A nanobody against a helical site on a Neisseriaceae ABC transporter

A helical surface that mixes hydrocarbon side chains with lysine, arginine and small polar groups poses a problem of compensation. Covering the hydrocarbon releases water, but each polar group covered along with it needs a new partner. The target here, a branched-chain amino acid ABC transporter from Neisseriaceae (possibly a single domain of it), presents such a surface to a nanobody. All structures and binding effects described here are computed, not measured. Numbering is sequential along each chain.

Target sequence: MNPDYQRALQQLDELMVFFRSTGEVSCTVAEQEDIILIKLNSLKHTLKPEDTRAIHNIDRYYRRHIRHDHD

Starting nanobody: EVQLVESGGGVVQPGGSLRLSCAASGFTLSKYLMYWYRQAAGIERELIASIYSNGGTYYVDSVKGRFTISRDNSENTMYLQMNSLRAEDTGLYYCARDVASPDDDLEAFFGFYLYWGQGTLVTVSS

Backbone model:
């Protein structure tokens, strides 16, 4: 079991929630929002533990985009 | 060089069927997230279907149950089987691929940077 891989899967789930809920104000561009959700879902379903570059890139993206006061 | 060539468009009556093809060259099609888009006159291109590298699929509600995306890895070709066609399905149909992968540039992967084919015209008329 790879903890970096498990973290990346969780981060993808959180990104999907983020774009669905915090993007409500921008729902008027629904096709852009739909395609990023499609890409996130694709990545979640295709990511393997050995994809270390993608796992690292997910972590960096998550940290840049999911900074909240709640932590 | 990445190239995508669509074919199989034509004129068909409502309720009819067509199968579109997207011949890919310069890359292995099954390694990428691939898309079908369509464009009616005076409207922006709209996503209608996609196929993941692992074979998983996505369809927009308006085509779900009527259209089927598939691929043939030995021919490096993606297909769109369109059944129960309606007048509102009329348009120019494009296949597309992301220009970046998650390994290379995740920011660009989440952007709207796609390679496009030239399109194939589908006309549904009585």
């Amino acid at each position: 079991m790879n903890p970096d891989y498990q973290r990346a899967l969780q981060q993808l789930d959180e990104l999907m929630v983020f774009f669905r809920s915090t993007g409500e104000v921008s729902c008027t561009v629904a096709e852009q929002e739909d395609i990023i959700l499609i890409k996130l879902n694709s990545l979640k379903h295709t990511l393997k533990p050995e994809d270390t570059r993608a796992i690292h890139n997910i972590d960096r993206y998550y940290r840049r985009h999911i900074r909240h006061d709640h932590d | 060089e990445v190239q995508l060539v669509e074919s199989g468009g034509g004129v068909v009556q409502p309720g009819g069927s067509l199968r579109l093809s997207c011949a890919a060259s310069g890359f292995t099609l099954s390694k990428y997230l691939m898309y079908w888009y369509r464009q009616a006159a005076g409207i922006e291109r709209e996503l209608i279907a996609s196929i993941y590298s692992n074979g998983g699929t996505y369809y927009v509600d308006s085509v779900k149950g009527r259209f089927t995306i598939s691929r043939d890895n030995s021919e490096n070709t993606m297909y769109l089987q369109m059944n129960s066609l309606r007048a509102e399905d009329t348009g120019l149909y494009y296949c597309a691929r992301d220009v970046a992968s998650p390994d290379d540039d995740l920011e660009a992967f989440f952007g709207f940077y796609l390679y496009w084919g030239q399109g194939t015209l589908v006309t549904v008329s009585s």

In the starting model, the binder's CDR3 loop lies against target residues that include I36, K39, L40, N57 and Y61. CDR1, CDR2 and the framework meet the target helix between I35 and T46.

The first mutant carries F109→M and G111→A in CDR3. Both original residues hydrogen-bond through their backbones to target K39, and the F109 ring also rests against that lysine. Computed binding goes down sharply from the starting design. No reliable pose emerges, so loss of the ring is only a possible cause, inseparable from the added methyl group at 111.

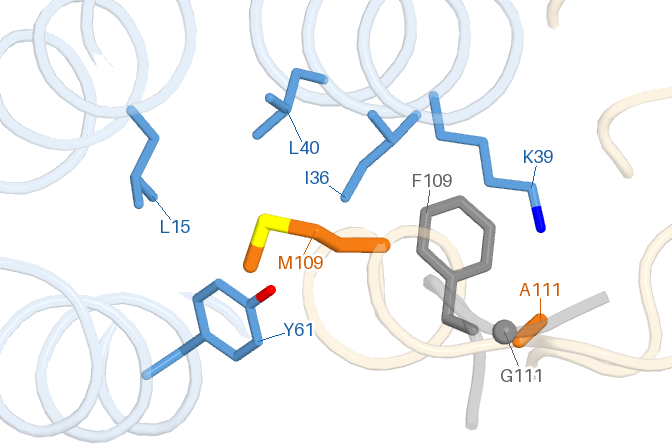
F109→M and G111→A are overlaid on the earlier pose near target I36, K39, L40 and Y61, with old side chains gray, new ones orange and target residues blue. These views use one predicted model apiece and draw its polar contacts as dashes; a bond that most other predictions lack is treated as absent in the text.

In CDR2, N54→S is paired with Y58→N. Binder N54 hydrogen-bonds to the backbone of target H45 and touches T46, while binder Y58 covers target I38. The predicted effect is negative. The mutant cannot be placed with confidence, but both side chains become smaller and may fall short of their former partners.

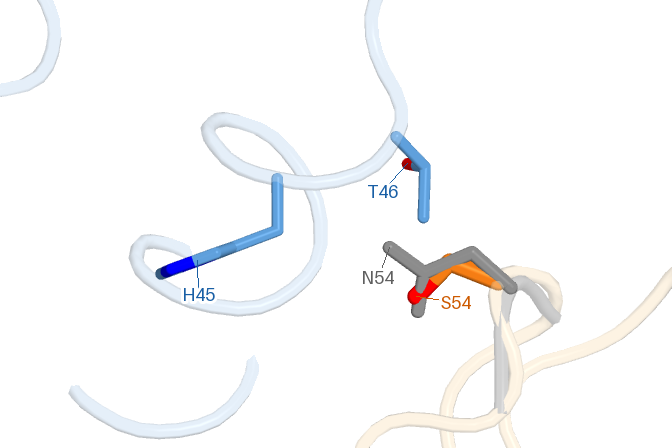
N54→S is superimposed on the earlier pose beside target H45 and T46.

The next mutant combines Y35→D in CDR1 with D103→N in CDR3. The tyrosine lies against target I35, and the aspartate residue forms hydrogen bonds with target R53, A54 and N57. This pair is computed to be strongly unfavorable. There is no trustworthy pose to inspect, although putting a charge beside an isoleucine would plausibly carry a desolvation cost.

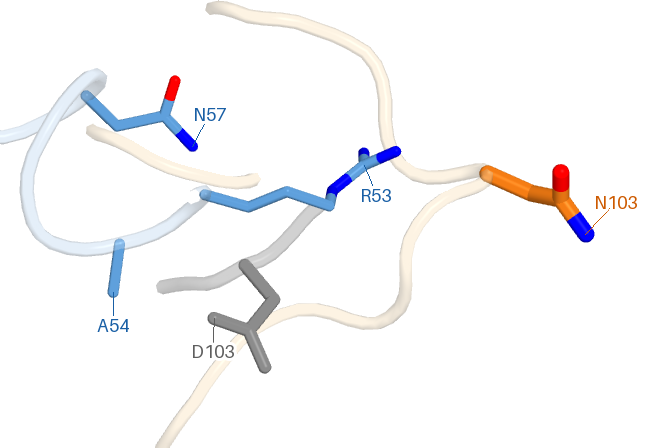
D103→N is laid onto the earlier pose with target R53, A54 and N57.

D103→N appears again, now with Y58→F, which removes the hydroxyl from the ring over target I38. Computed binding goes up, and both substitutions are carried forward in the best design so far. F58 still covers I38, and N103 keeps the bonds to target A54 and N57 but not R53. These contacts do not explain the gain or assign it to either change. The result does suggest that Y35→D was the main liability in the preceding mutant.

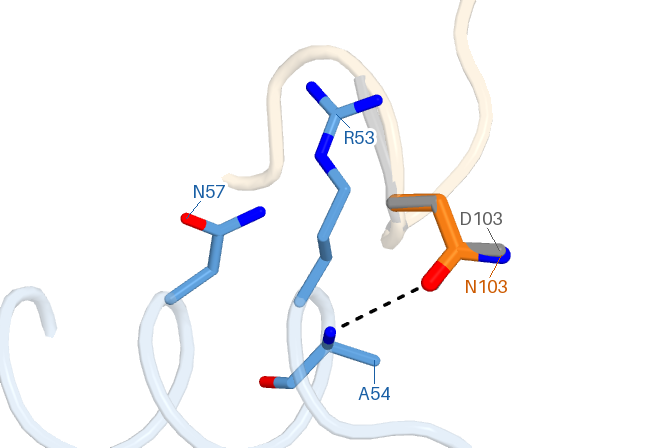
D103→N is shown with target R53, A54 and N57.

G111→E places an acidic side chain at a CDR3 position that now has no persistent contact with the target. The substitution is computed to be unfavorable. The glutamate only grazes target K39 and forms no salt bridge. It may crowd the loop for little return, but the contacts offer no clear cause.

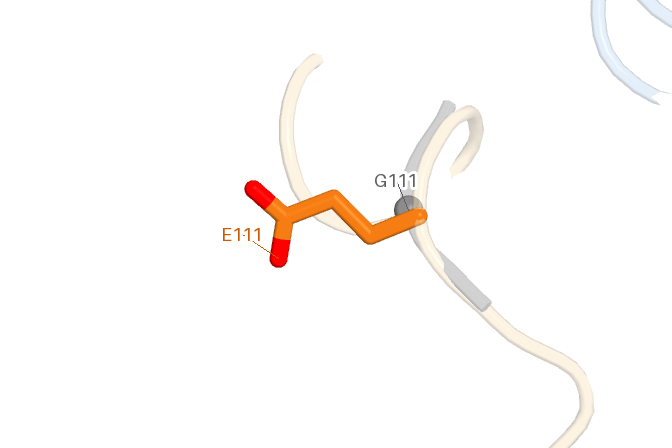
G111→E is shown with no target residue near enough to be drawn.

G111→Q tests the neutral amide at the same position, together with L106→I. Binder L106, also in CDR3, sits against target N57, I58 and Y61. Computed binding is essentially unchanged, and the pair is not kept. Isoleucine touches the same residues and glutamine finds no lasting partner, so the changes may be individually neutral or may cancel.

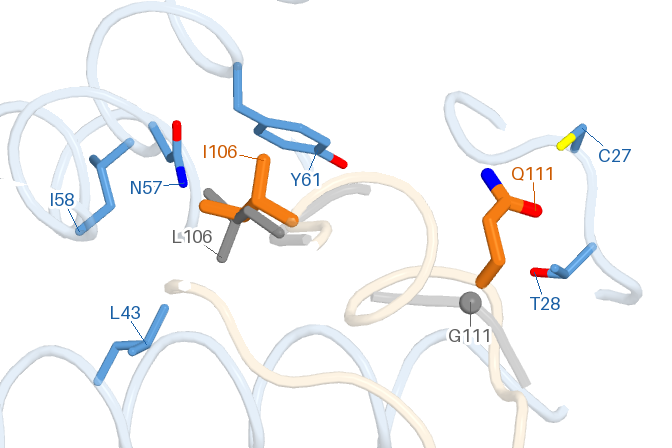
L106→I and G111→Q appear with target C27, T28, L43, N57, I58 and Y61.

Y35→L and D104→G alter residues with only glancing contacts in the best design so far: binder Y35 with target K39, and binder D104 in CDR3 with target R53 and N57. The predicted effect is strongly negative, and no dependable pose results. Such faint contacts cannot account for the loss. The tyrosine may support the binder's own structure, or glycine may loosen CDR3.

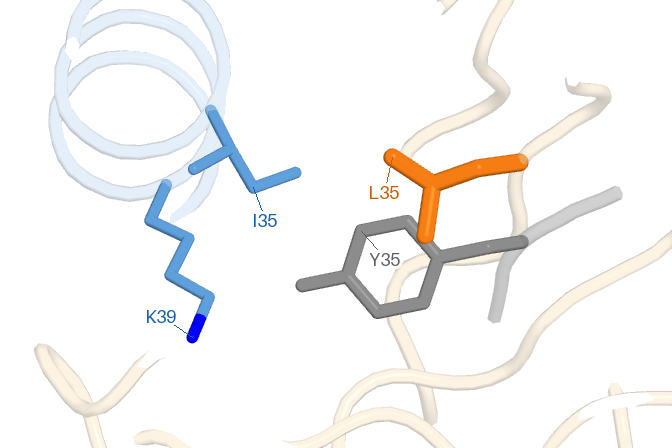
Y35→L is shown near target I35 and K39.

N54→L exchanges the CDR2 amide that bonds to the target H45 backbone and touches T46 for a hydrocarbon of similar size. Computed binding goes down. Leucine still touches T46, but the hydrogen bond disappears, and binder L33 loses contact with target S42. The likely lesson is that this end of the target helix needs a polar partner, which similar bulk cannot replace.

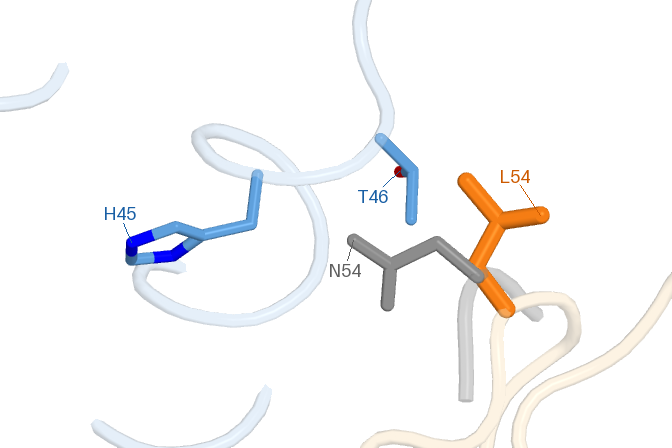
N54→L is shown beside target H45 and T46.

L106→I is then made alone, moving the branch point of the side chain that meets target N57, I58 and Y61. The predicted effect is positive, and I106 joins the best design so far. Its partners are unchanged, so the contacts leave the gain unexplained; a closer fit or a stiffer loop is possible. By inference, G111→Q offset this benefit when the two came together.

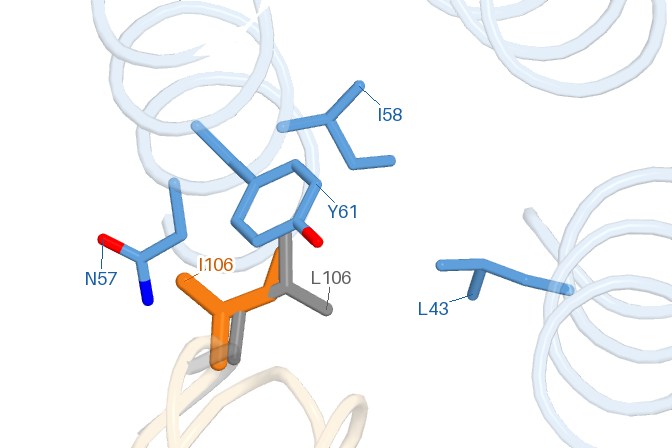
L106→I is shown among target L43, N57, I58 and Y61.

The same exchange in CDR1, L33→I, affects a leucine lying across target I38, K39 and S42. It is computed to be strongly unfavorable. Isoleucine retains K39 and S42 but loses I38, the pose shifts, and binder Y52 no longer rests on target N41. Branching next to the backbone probably fits poorly against this helix, which shows how much the effect of an isomer depends on its surroundings.

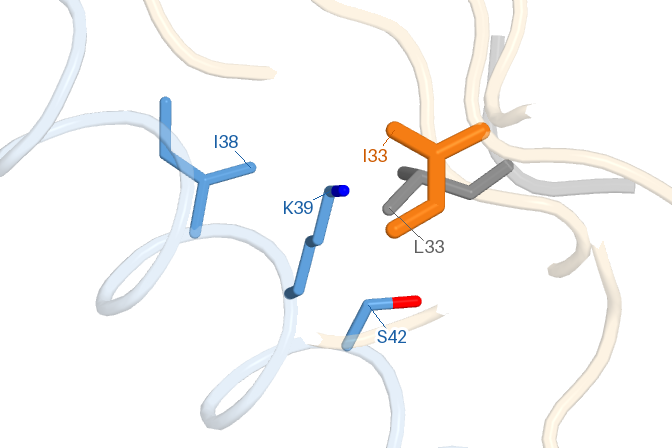
L33→I is shown against target I38, K39 and S42.

L33→Q makes that same helix contact polar, while the accompanying N103→L replaces an amide bonded to the backbone of target A54. Computed binding goes down steeply. Q33 trades the leucine's packing for a hydrogen bond to target S42, and L103 touches A54 without bonding to it. Binder Y52 again loses its packing against target N41, and binder E44 approaches the like charge of target E31. Either substitution could be responsible, since each reverses the polarity of an existing contact.

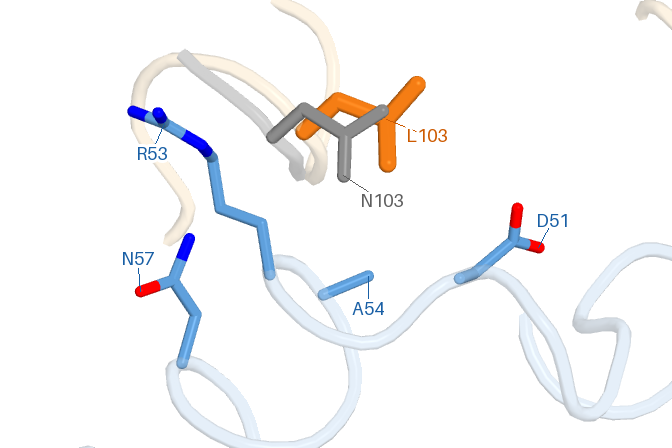
N103→L is shown with target D51, R53, A54 and N57.

Another mutant joins N54→T to F109→L. The asparagine bonds to the target H45 backbone, and the phenylalanine engages target K39 through both ring and backbone. The predicted effect is large and negative. No pose is reliable and neither change is isolated, but the result is consistent with a need for the amide's reach at 54, a flat ring at 109, or both.

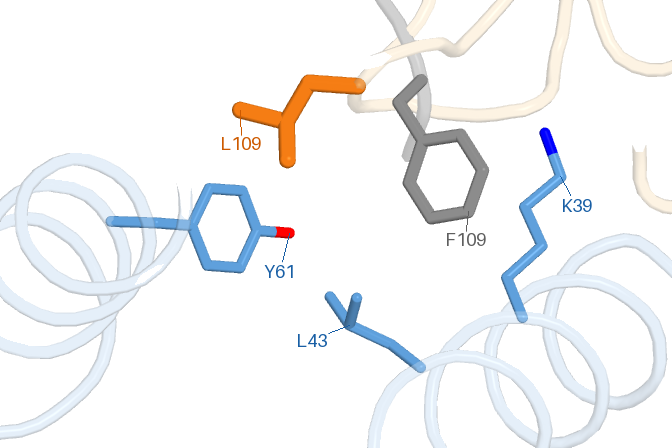
F109→L is overlaid on the earlier pose near target K39, L43 and Y61.

E107→P and F110→M change nearby CDR3 residues. E107 lies on target Y61, forms a salt bridge with R64 and hydrogen-bonds to H65, while F110 nestles among target I36, K39, L40 and Y61. Together they are computed to be highly unfavorable. Methionine keeps the ring's partners, but proline makes no lasting contact, and binder P102 loses its backbone bond to target N57. New packing by binder F109 and F112 does not compensate. The lost polar interactions and proline's constraint on the loop are likely causes, though methionine may contribute.

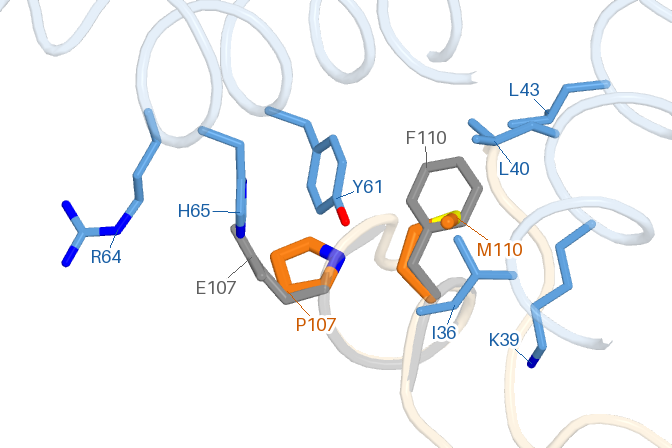
E107→P and F110→M appear with target I36, K39, L40, Y61, R64 and H65.

N103→D and G111→D add acidic groups to CDR3. In the best design so far, N103 bonds to the backbone of target A54, and the G111 backbone bonds to target K39. Computed binding goes up, and both substitutions are kept. D103 retains the A54 bond, lies against target R53 and makes backbone bonds to R53 and N57, while D111 preserves the backbone bond to K39.

The pose also shifts. Binder L33 and Y52 reach target L43, and binder S50 bonds to target S42, at the expense of contacts from binder L33, Y35 and Y52 to target K39, I35 and N41, respectively. Negative charge may suit this basic surface, but the loss with glutamate at 111 argues that charge alone is insufficient, and neither aspartate can be credited separately.

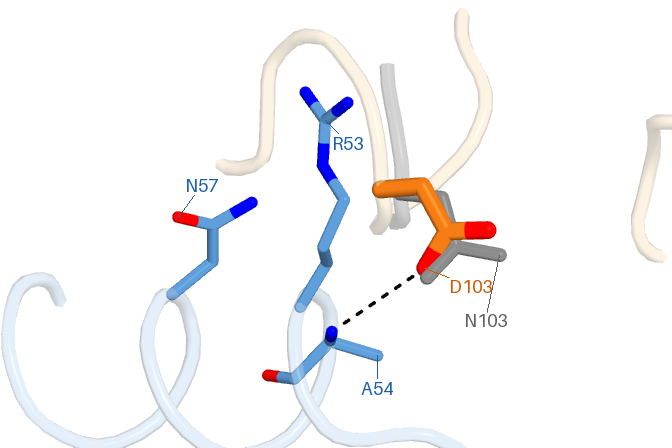
N103→D is shown with target R53, A54 and N57.

T57→S and F110→S shorten a CDR2 residue that only brushes target H45 and T46 and remove the ring seated among target I36, K39, L40 and Y61. The predicted effect is strongly negative. S57 remains marginal, while S110 touches and hydrogen-bonds to Y61 but reaches none of the others. Uncovering that largely nonpolar patch is the more probable cause.

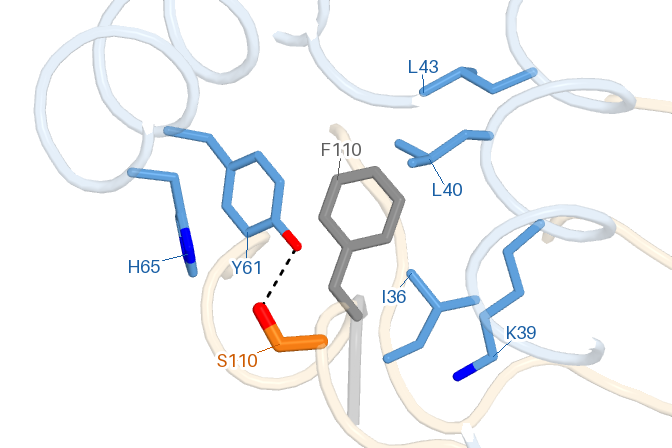
F110→S is shown among target I36, K39, L40 and Y61.

T57→N changes the same peripheral threonine, alongside D98→E, which lengthens the CDR3 side chain that forms a salt bridge with target K39. Computed binding goes down by a wide margin. The salt bridge survives, but the new asparagine has no steady partner and the pose moves. Binder L33 and Y52 leave target L43 for earlier partners, and binder S50 loses target S42. The longer acid may displace the binder to keep its ion pair, although the change at 57 cannot be excluded.

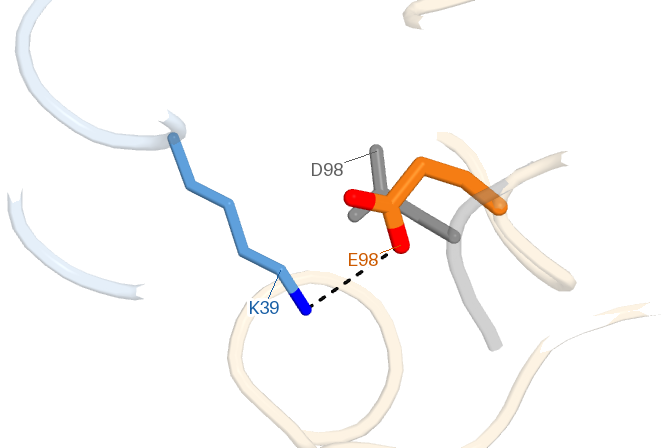
D98→E is shown beside target K39.

Y35→S and P102→S replace a CDR1 ring in light contact with target I38, K39 and S42, and a CDR3 proline that rests on target L43 and bonds through its backbone to N57. The pair is computed to be very unfavorable, and the mutant has no well-defined placement. Lost aromatic bulk, a more flexible loop, or both may be responsible.

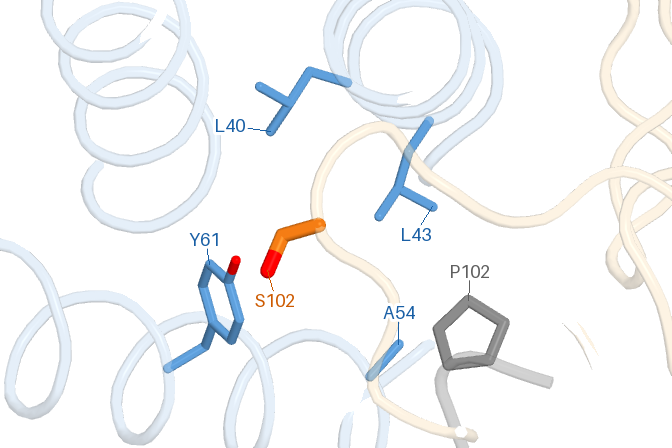
P102→S is laid onto the earlier pose near target L40, L43, A54 and Y61.

The best design overall carries Y58→F, L106→I and G111→D, with position 103 restored to its original aspartate. Its predicted binding is far better than that of the starting design, and its modelled interface is moderately confident.

Final nanobody: EVQLVESGGGVVQPGGSLRLSCAASGFTLSKYLMYWYRQAAGIERELIASIYSNGGTFYVDSVKGRFTISRDNSENTMYLQMNSLRAEDTGLYYCARDVASPDDDIEAFFDFYLYWGQGTLVTVSS

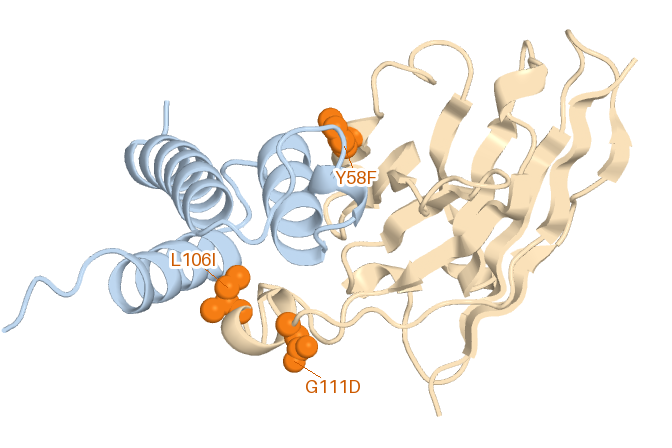
The final complex is shown with the target pale blue, the binder pale orange and the side chains that differ from the start as orange spheres.

The predictions favor a binder whose CDR3 surrounds target K39, with a salt bridge from D98 and backbone hydrogen bonds from F109, D111 and Y113. Beside these, they favor a large hydrophobic group at binder 110 to cover target I36, L40 and Y61, and isoleucine over leucine at 106. At binder 33 the preference is reversed, with leucine lying on target S42 and L43 in the final pose.

Around this core, the favored design offers polar partners: binder N54 for the target backbone near T46, D103 for target R53, A54 and N57, and E107 for target R64 and H65. Phenylalanine at binder 58 and aspartate at 103 and 111 have support only from paired substitutions. Single substitutions argue against isoleucine at 33, leucine at 54 and glutamate at 111. Paired ones suggest, less directly, keeping the binder's rings at 35, 102, 109 and 110, avoiding proline at 107, and leaving the acid at 98 short.